# Fitting an antibody to a Peptoniphilus sigma factor

The target is a sigma-70 family RNA polymerase sigma factor from Peptoniphilus. The site is a mostly helical surface where aromatic and aliphatic side chains lie beside several lysines. Everything said here about binding, structures and outcomes alike, comes from computed predictions rather than measurements.

Target sequence: MVKKDLENIRADILNLKSMLRQLEWYQSIKYSVKSSTDFHAVRATGGKIYKDNIVEDIDELQYCISIRILKLLEKVNRAQIEIQKIGGIEACILERRYIEGMEWEEIGEELNYSISQVYKYHKNALKMIVKDSQ

Starting antibody Fv: VH: QVQLVQSGAEVKKPGASVKVSCKASGYSISDSAIHWVRQAPGQGLEWIGEFLPEFGHVNYNEKFKSKATMTVDTSTNTAYMELSSLRSEDTAVYYCASDGSPYGTPAMKYWGQGTLVTVSS VL: DIQMTQSPSSLSASVGDRVTITCSASSSINNVYWYQQKPGKAPKLLIYDTSSLQSGVPSRFSGSGSGTDYTFTISSLQPEDIATYYCQQDESDPPTFGQGTKVEIK

Predicted structure:
Amino acid sequence: MVKKDLENIRADILNLKSMLRQLEWYQSIKYSVKSSTDFHAVRATGGKIYKDNIVEDIDELQYCISIRILKLLEKVNRAQIEIQKIGGIEACILERRYIEGMEWEEIGEELNYSISQVYKYHKNALKMIVKDSQ
Amino acid sequence: QVQLVQSGAEVKKPGASVKVSCKASGYSISDSAIHWVRQAPGQGLEWIGEFLPEFGHVNYNEKFKSKATMTVDTSTNTAYMELSSLRSEDTAVYYCASDGSPYGTPAMKYWGQGTLVTVSS
Amino acid sequence: DIQMTQSPSSLSASVGDRVTITCSASSSINNVYWYQQKPGKAPKLLIYDTSSLQSGVPSRFSGSGSGTDYTFTISSLQPEDIATYYCQQDESDPPTFGQGTKVEIK
């Protein structure tokens, strides 16, 4: 596993977070549409079906997003196993950066390290994960 | 081959500024920290700061925080350090140094040849 | 700041002698680096992680130590080893160097 692989995993994780936010937003829309009391009025006025079509479209999109999330989690889980093999603070930094998608400043704050200390541990962690992959 | 080539010697008067360049070859300057270290005549080594391009962060020695400004131009693969409000005690050889790699133990493996900055009235 | 104190500040030795330089940190650190600086030249990294030789560095150079006390050794001093030697820590910001040890041939 090389640094590029970790960067791609981080990109996948950030994309997953975006998809989860999108899924939550669609859930909010879906419940708002379903809880509307004007469904009865739509039926009574000649059957506009746009509320039913919207719910079906959202459900289908939600299913597609869920499948993409499951495939992404499988890839991420394999990477997490590799990271956990190196252990220690180095593994903690790799997990936070590349699996949890944290920014460098957040990692430093959470672990009570300066940005410079985070950089040094990260650089050593990359040495450990690249060496074991060779 | 990793190599750091610095700009030539400078003679400045007190109160002036100087900008020292450090051109990297053999690796992308964005891949690792670039350090700046100074050495006054007959004296030891003193760390000024480091630029962490990937982290978007400059870490200054507090002693030099108001004196030095570090930047990087990735398009020319060149690091810069500007020293402001020069005084005679700023007369020194200034070095850039780097690990030359995103991997491995953090270290100053590769050094520029040094840039003598002389500040005299 | 962690202060690094080298001993001795200078020494003279004959070709073939064993040379030992010590470096004491003001508080416990995990590792030191050792640099050689020849007159008029940039420093050169010799040893990282306390005891690991940088590529291309002759095997007569070695390092050891832990905690606050670190040692650099030249097993058989050569004429080309005339230089000033520095230890360095980067455990705490700012990174700091020892004062240097000037090694001369007698």

Antibody residues are marked HC (heavy chain) or LC (light chain), and unmarked residues belong to the target. Numbering is sequential along each chain. Each step mutates the parent, the best design so far, and is compared with it.

## The light chain edge

What happens with LC D49E, in CDR-L2? Predicted affinity is higher, and this design becomes the parent. The aspartate forms a salt bridge with K127, whereas the longer glutamate has no lasting target contact. Elsewhere, HC L52 gains packing against I115, and K120 trades its salt bridge with LC D93 for one with LC D90. The benefit may therefore be indirect.

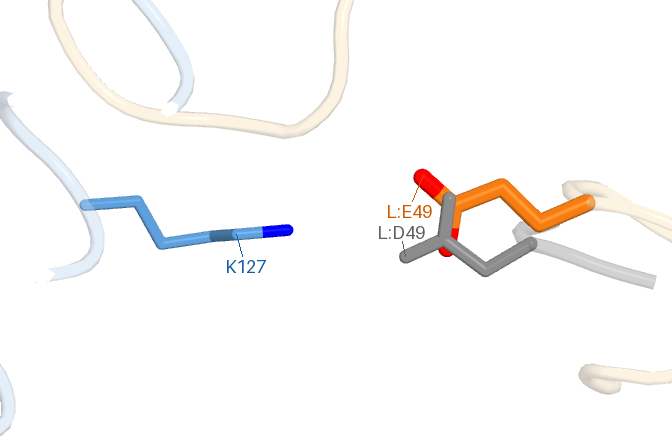
LC D49E beside K127, with the old side chain gray, the new one orange and the target residue blue. In every panel, a dashed line is a polar contact in that particular model; a bond that most other predictions lack is treated as absent in the text.

## CDR-H2 and the hydrophobic patch

How do the larger aromatics of HC S32F + E54W + H57Y fare? Predicted affinity is far lower. In the parent, HC S32 grazes Y119 and K123, HC E54 pairs with K3 despite the like charge of nearby E7, and HC H57 rests on I115. The variant cannot be placed reliably on the target, so added bulk and the missing charge pair are only possible causes.

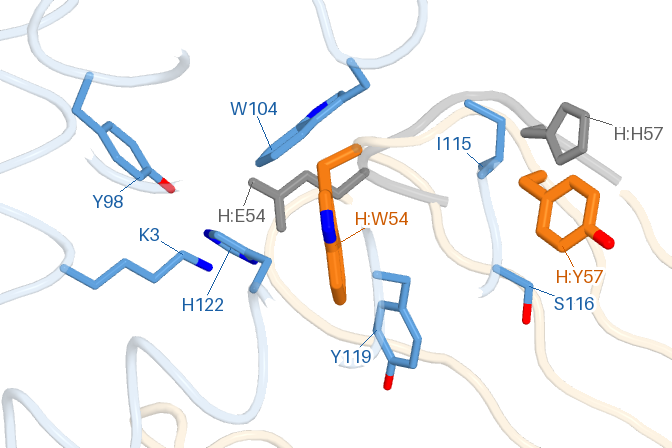
HC E54W + H57Y with surrounding residues including K3, W104, I115 and Y119.

What does a single added hydroxyl, HC F55Y, do? It makes predicted affinity much lower. The phenylalanine nestles against W104, I115, V118 and Y119, while the tyrosine variant has no dependable binding position. A hydroxyl is costly to bury without a hydrogen-bond partner, which may be the difficulty in this parent.

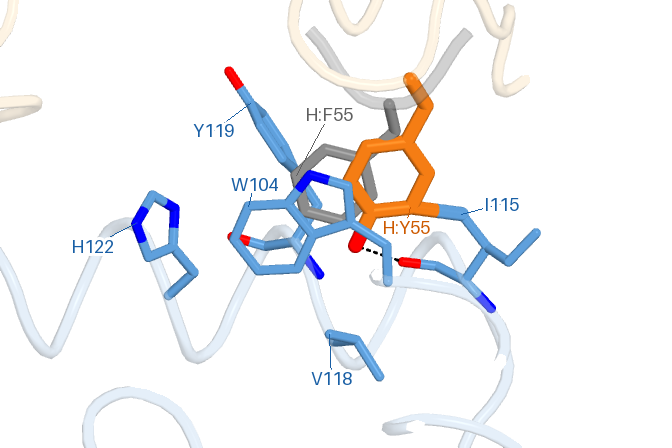
HC F55Y among W104, I115, V118, Y119 and H122.

And HC S32Q + F55L + D99R, spanning all three heavy chain loops? Again predicted affinity is far lower, and the complex is uncertain. Besides enlarging the peripheral HC S32, this step takes the ring off the hydrophobic patch and reverses the charge of HC D99, the salt-bridge partner of K123. Repulsion is plausible, but its share cannot be separated.

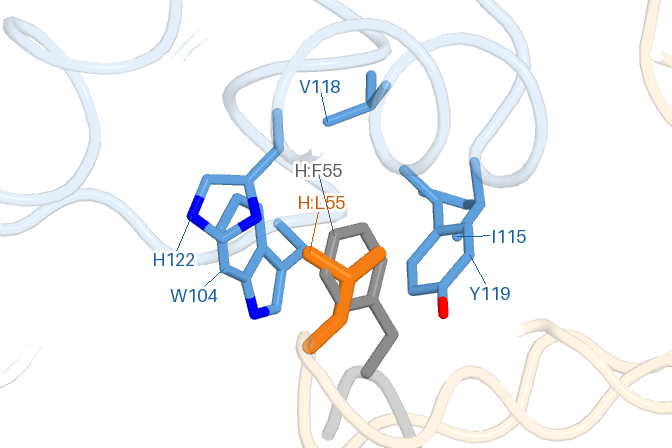
HC F55L with W104, I115, V118, Y119 and H122.

What follows from HC E50V + HC L52S + LC D93P? The result is much lower predicted affinity, without a clear docking arrangement. Valine cannot reproduce the hydrogen bond from HC E50 to S116, and serine offers I115 and Y119 less nonpolar surface than leucine. LC D93 only brushes S114 and S116, though proline could reshape its loop.

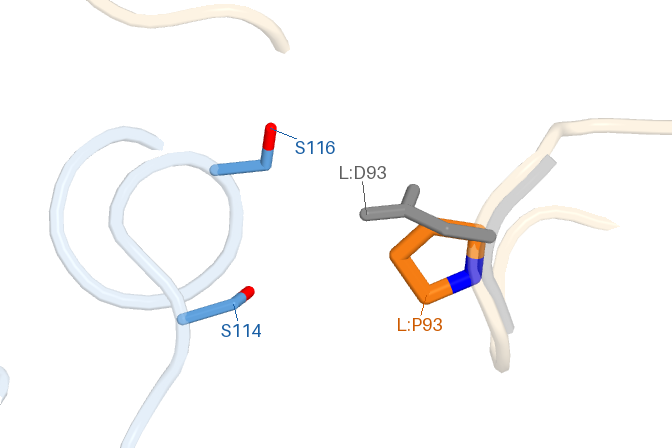
LC D93P near S114 and S116, with the variant laid onto the parent's pose.

## CDR-H3 and neighboring loops

Where does HC I29L + S32N + P106I leave the design? Its predicted affinity is far lower, and its placement is unresolved. The two CDR-H1 positions have little or no target contact in the parent, but HC P106 in CDR-H3 lies against K120 and K123. Proline also restrains the backbone, so isoleucine might disturb both packing and loop shape.

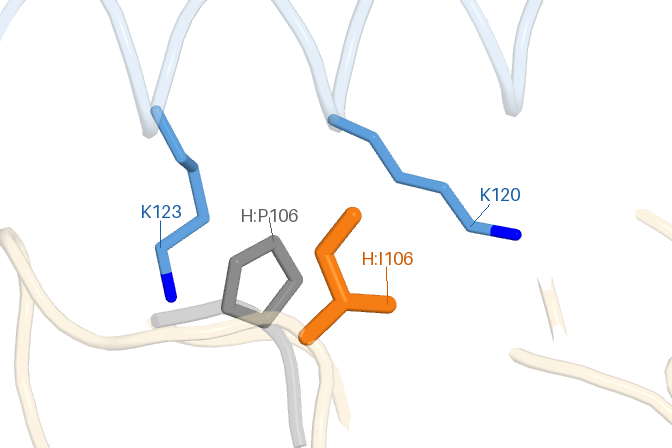
HC P106I beside K120 and K123.

How does the target respond to HC D31V + Y103L? Predicted affinity is much lower. HC D31 only skims Y119 and K123, whereas HC Y103 covers L126 and V130. Leucine is hydrophobic too, yet it may lack the ring's reach. No trustworthy model of the variant complex is available to check this.

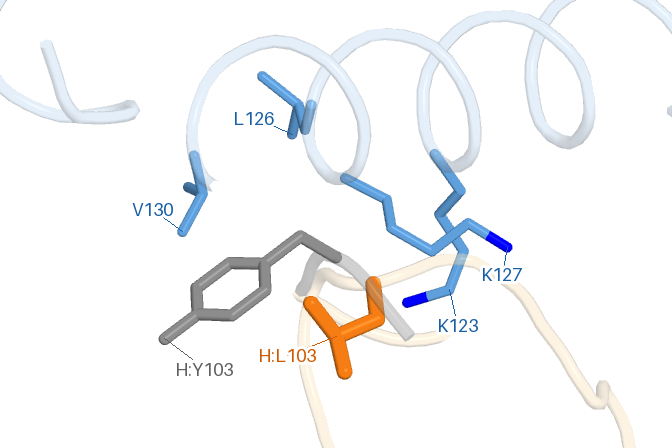
HC Y103L near K123, L126, K127 and V130, superimposed on the parent's pose.

What about two branched side chains, HC F55V + Y103I? They give far lower predicted affinity and no settled binding mode. The step removes both the ring against W104, I115, V118 and Y119 and the ring against L126 and V130, suggesting that hydrophobicity needs a matching shape.

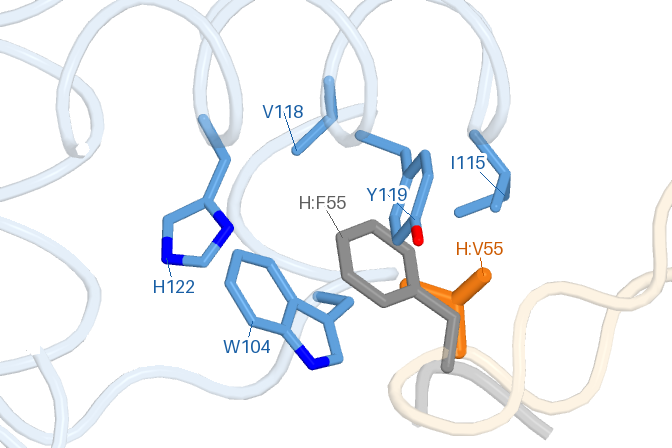
HC F55V amid W104, I115, V118, Y119 and H122.

What comes of adding rings with HC S32H + S101F? Predicted affinity ends up much lower. HC S32 is a marginal contact, and HC S101 makes a backbone hydrogen bond with K123. Phenylalanine could in principle keep that bond, so crowding is a possible explanation, but the variant's geometry is too uncertain to tell.

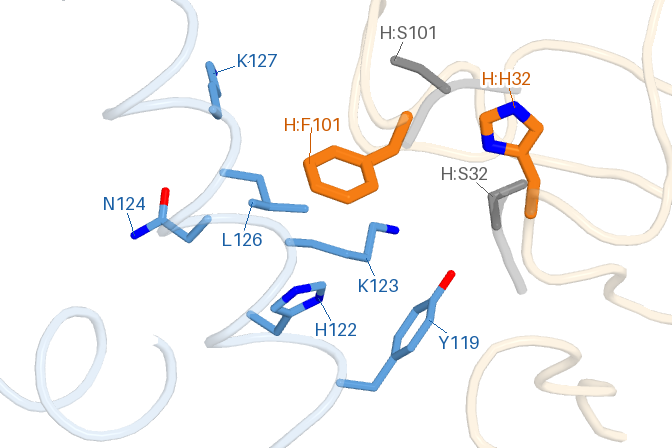
HC S32H + S101F with nearby residues including Y119, H122, K123 and K127.

How does shifting the charge of CDR-H3 with HC D99V + Y103R play out? Predicted affinity is far lower, with no reliable complex. Valine cannot form the salt bridge to K123, and arginine replaces the ring on L126 and V130 with a positive charge near several lysines. Either could hurt. The parent still carries only LC D49E.

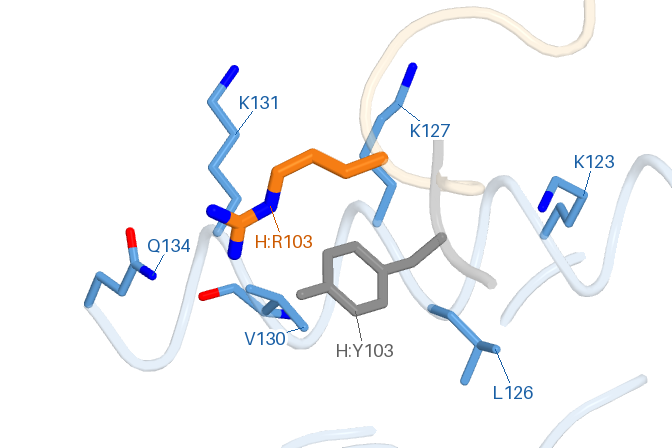
HC Y103R, laid onto the parent's pose, near residues including K123, L126, K127 and V130.

## Around K120 and the hydrophobic patch

What do LC D90Q + P95Y do in CDR-L3? Predicted affinity is higher, and both mutations enter the parent. LC Q90 gives up the salt bridge to K120 but keeps the backbone hydrogen bond. LC Y95 adds a hydrogen bond to that lysine, where proline had no stable contact, and HC D31 gains a salt bridge with K3. The tyrosine's reach may explain the gain, although neither mutation is tested alone.

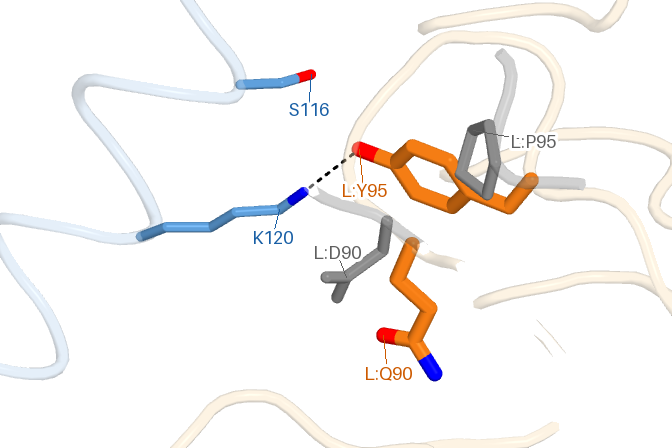
LC D90Q + P95Y beside S116 and K120.

How does HC F55Y behave in this new parent? Once more, predicted affinity is much lower. The phenylalanine's fit against W104, I115, V118 and Y119 gives way to an uncertain complex, so these CDR-L3 mutations are not enough to accommodate the hydroxyl.

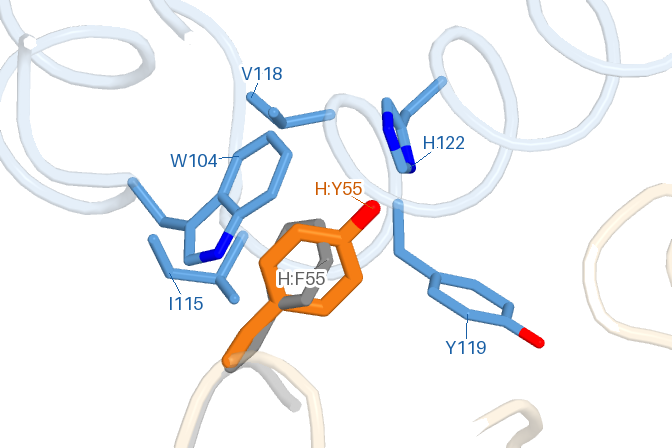
HC F55Y overlaid on the parent's pose, with W104, I115, V118, Y119 and H122.

What is the effect of HC P106L alone? Predicted affinity is lower, so proline stays. Leucine loses the packing against K120 and K123, and the salt bridges from HC D99 to K123 and HC D31 to K3 disappear. K123 instead pairs with HC E54, now clear of E7, and makes backbone hydrogen bonds with HC D31 and HC P102. This reshuffling suggests that proline helps hold the interface in register.

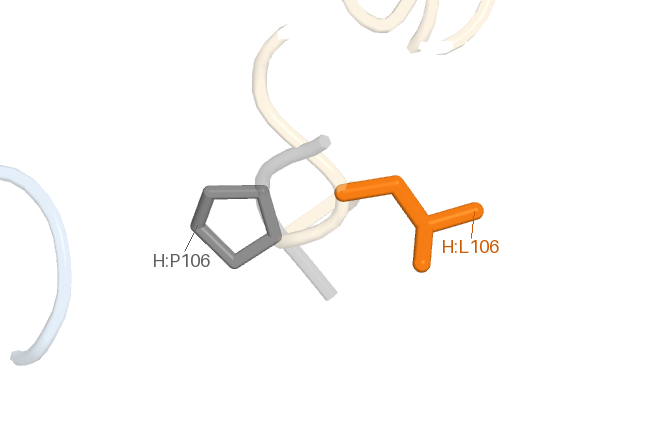
HC P106L with the parent laid onto the new pose and no target residue close enough to draw.

What happens with HC F55Y + HC K109E + LC Q90D? Predicted affinity is higher, and all three are kept. HC Y55 retains packing against W104, I115 and Y119, loses it with V118, and hydrogen-bonds to H122. LC D90 recovers its salt bridge with K120. HC E54 now leans on W104 and HC D99 hydrogen-bonds to Y119, though HC N59 loses its bond to S116 and HC D31 sits near the like-charged E7.

HC position 109 has no persistent target contact with either side chain, but a more negative antibody may suit this lysine-rich site. Since HC F55Y alone twice gives much lower predicted affinity, its fit appears to depend on the surrounding sequence, and no single mutation can take the credit.

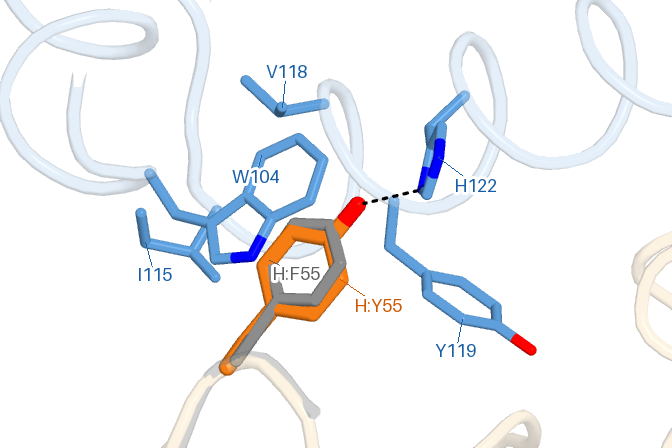
HC F55Y alongside W104, I115, V118, Y119 and H122.

## The whole interface

That step yields the best design, with far higher predicted affinity than the start. It carries HC F55Y + K109E and LC D49E + P95Y, with LC D90 restored.

Final sequence: VH: QVQLVQSGAEVKKPGASVKVSCKASGYSISDSAIHWVRQAPGQGLEWIGEFLPEYGHVNYNEKFKSKATMTVDTSTNTAYMELSSLRSEDTAVYYCASDGSPYGTPAMEYWGQGTLVTVSS VL: DIQMTQSPSSLSASVGDRVTITCSASSSINNVYWYQQKPGKAPKLLIYETSSLQSGVPSRFSGSGSGTDYTFTISSLQPEDIATYYCQQDESDPYTFGQGTKVEIK

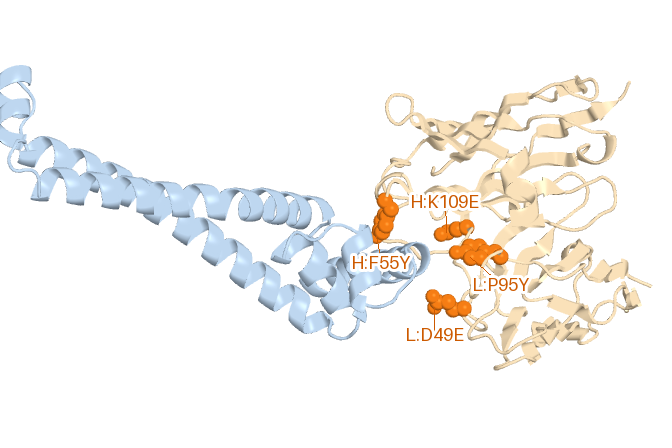
The final complex, with the target pale blue, the antibody pale orange and side chains that differ from the start as orange spheres.

The predictions favor two aromatic anchors: HC position 55 against W104, I115 and Y119, and HC Y103 against V2, K3, L126 and V130. Phenylalanine serves at HC 55 in several backgrounds, while tyrosine is favored only in the combination where it reaches H122. Nonpolar HC A33 and HC L52 add packing on Y119, and HC P106 lies along K120 and K123.

Around this core, the predictions favor acidic and hydrogen-bonding partners: HC D99 for K123, LC D90 and LC Y95 for K120, HC D31 and HC E54 for K3, HC T105 for K127, and HC E50 for S116. They argue against replacing HC P106. On the evidence of combined mutations only, they also disfavor swapping the anchor rings for aliphatic side chains, enlarging HC S32 or HC S101, and bringing positive charge toward the target's lysines.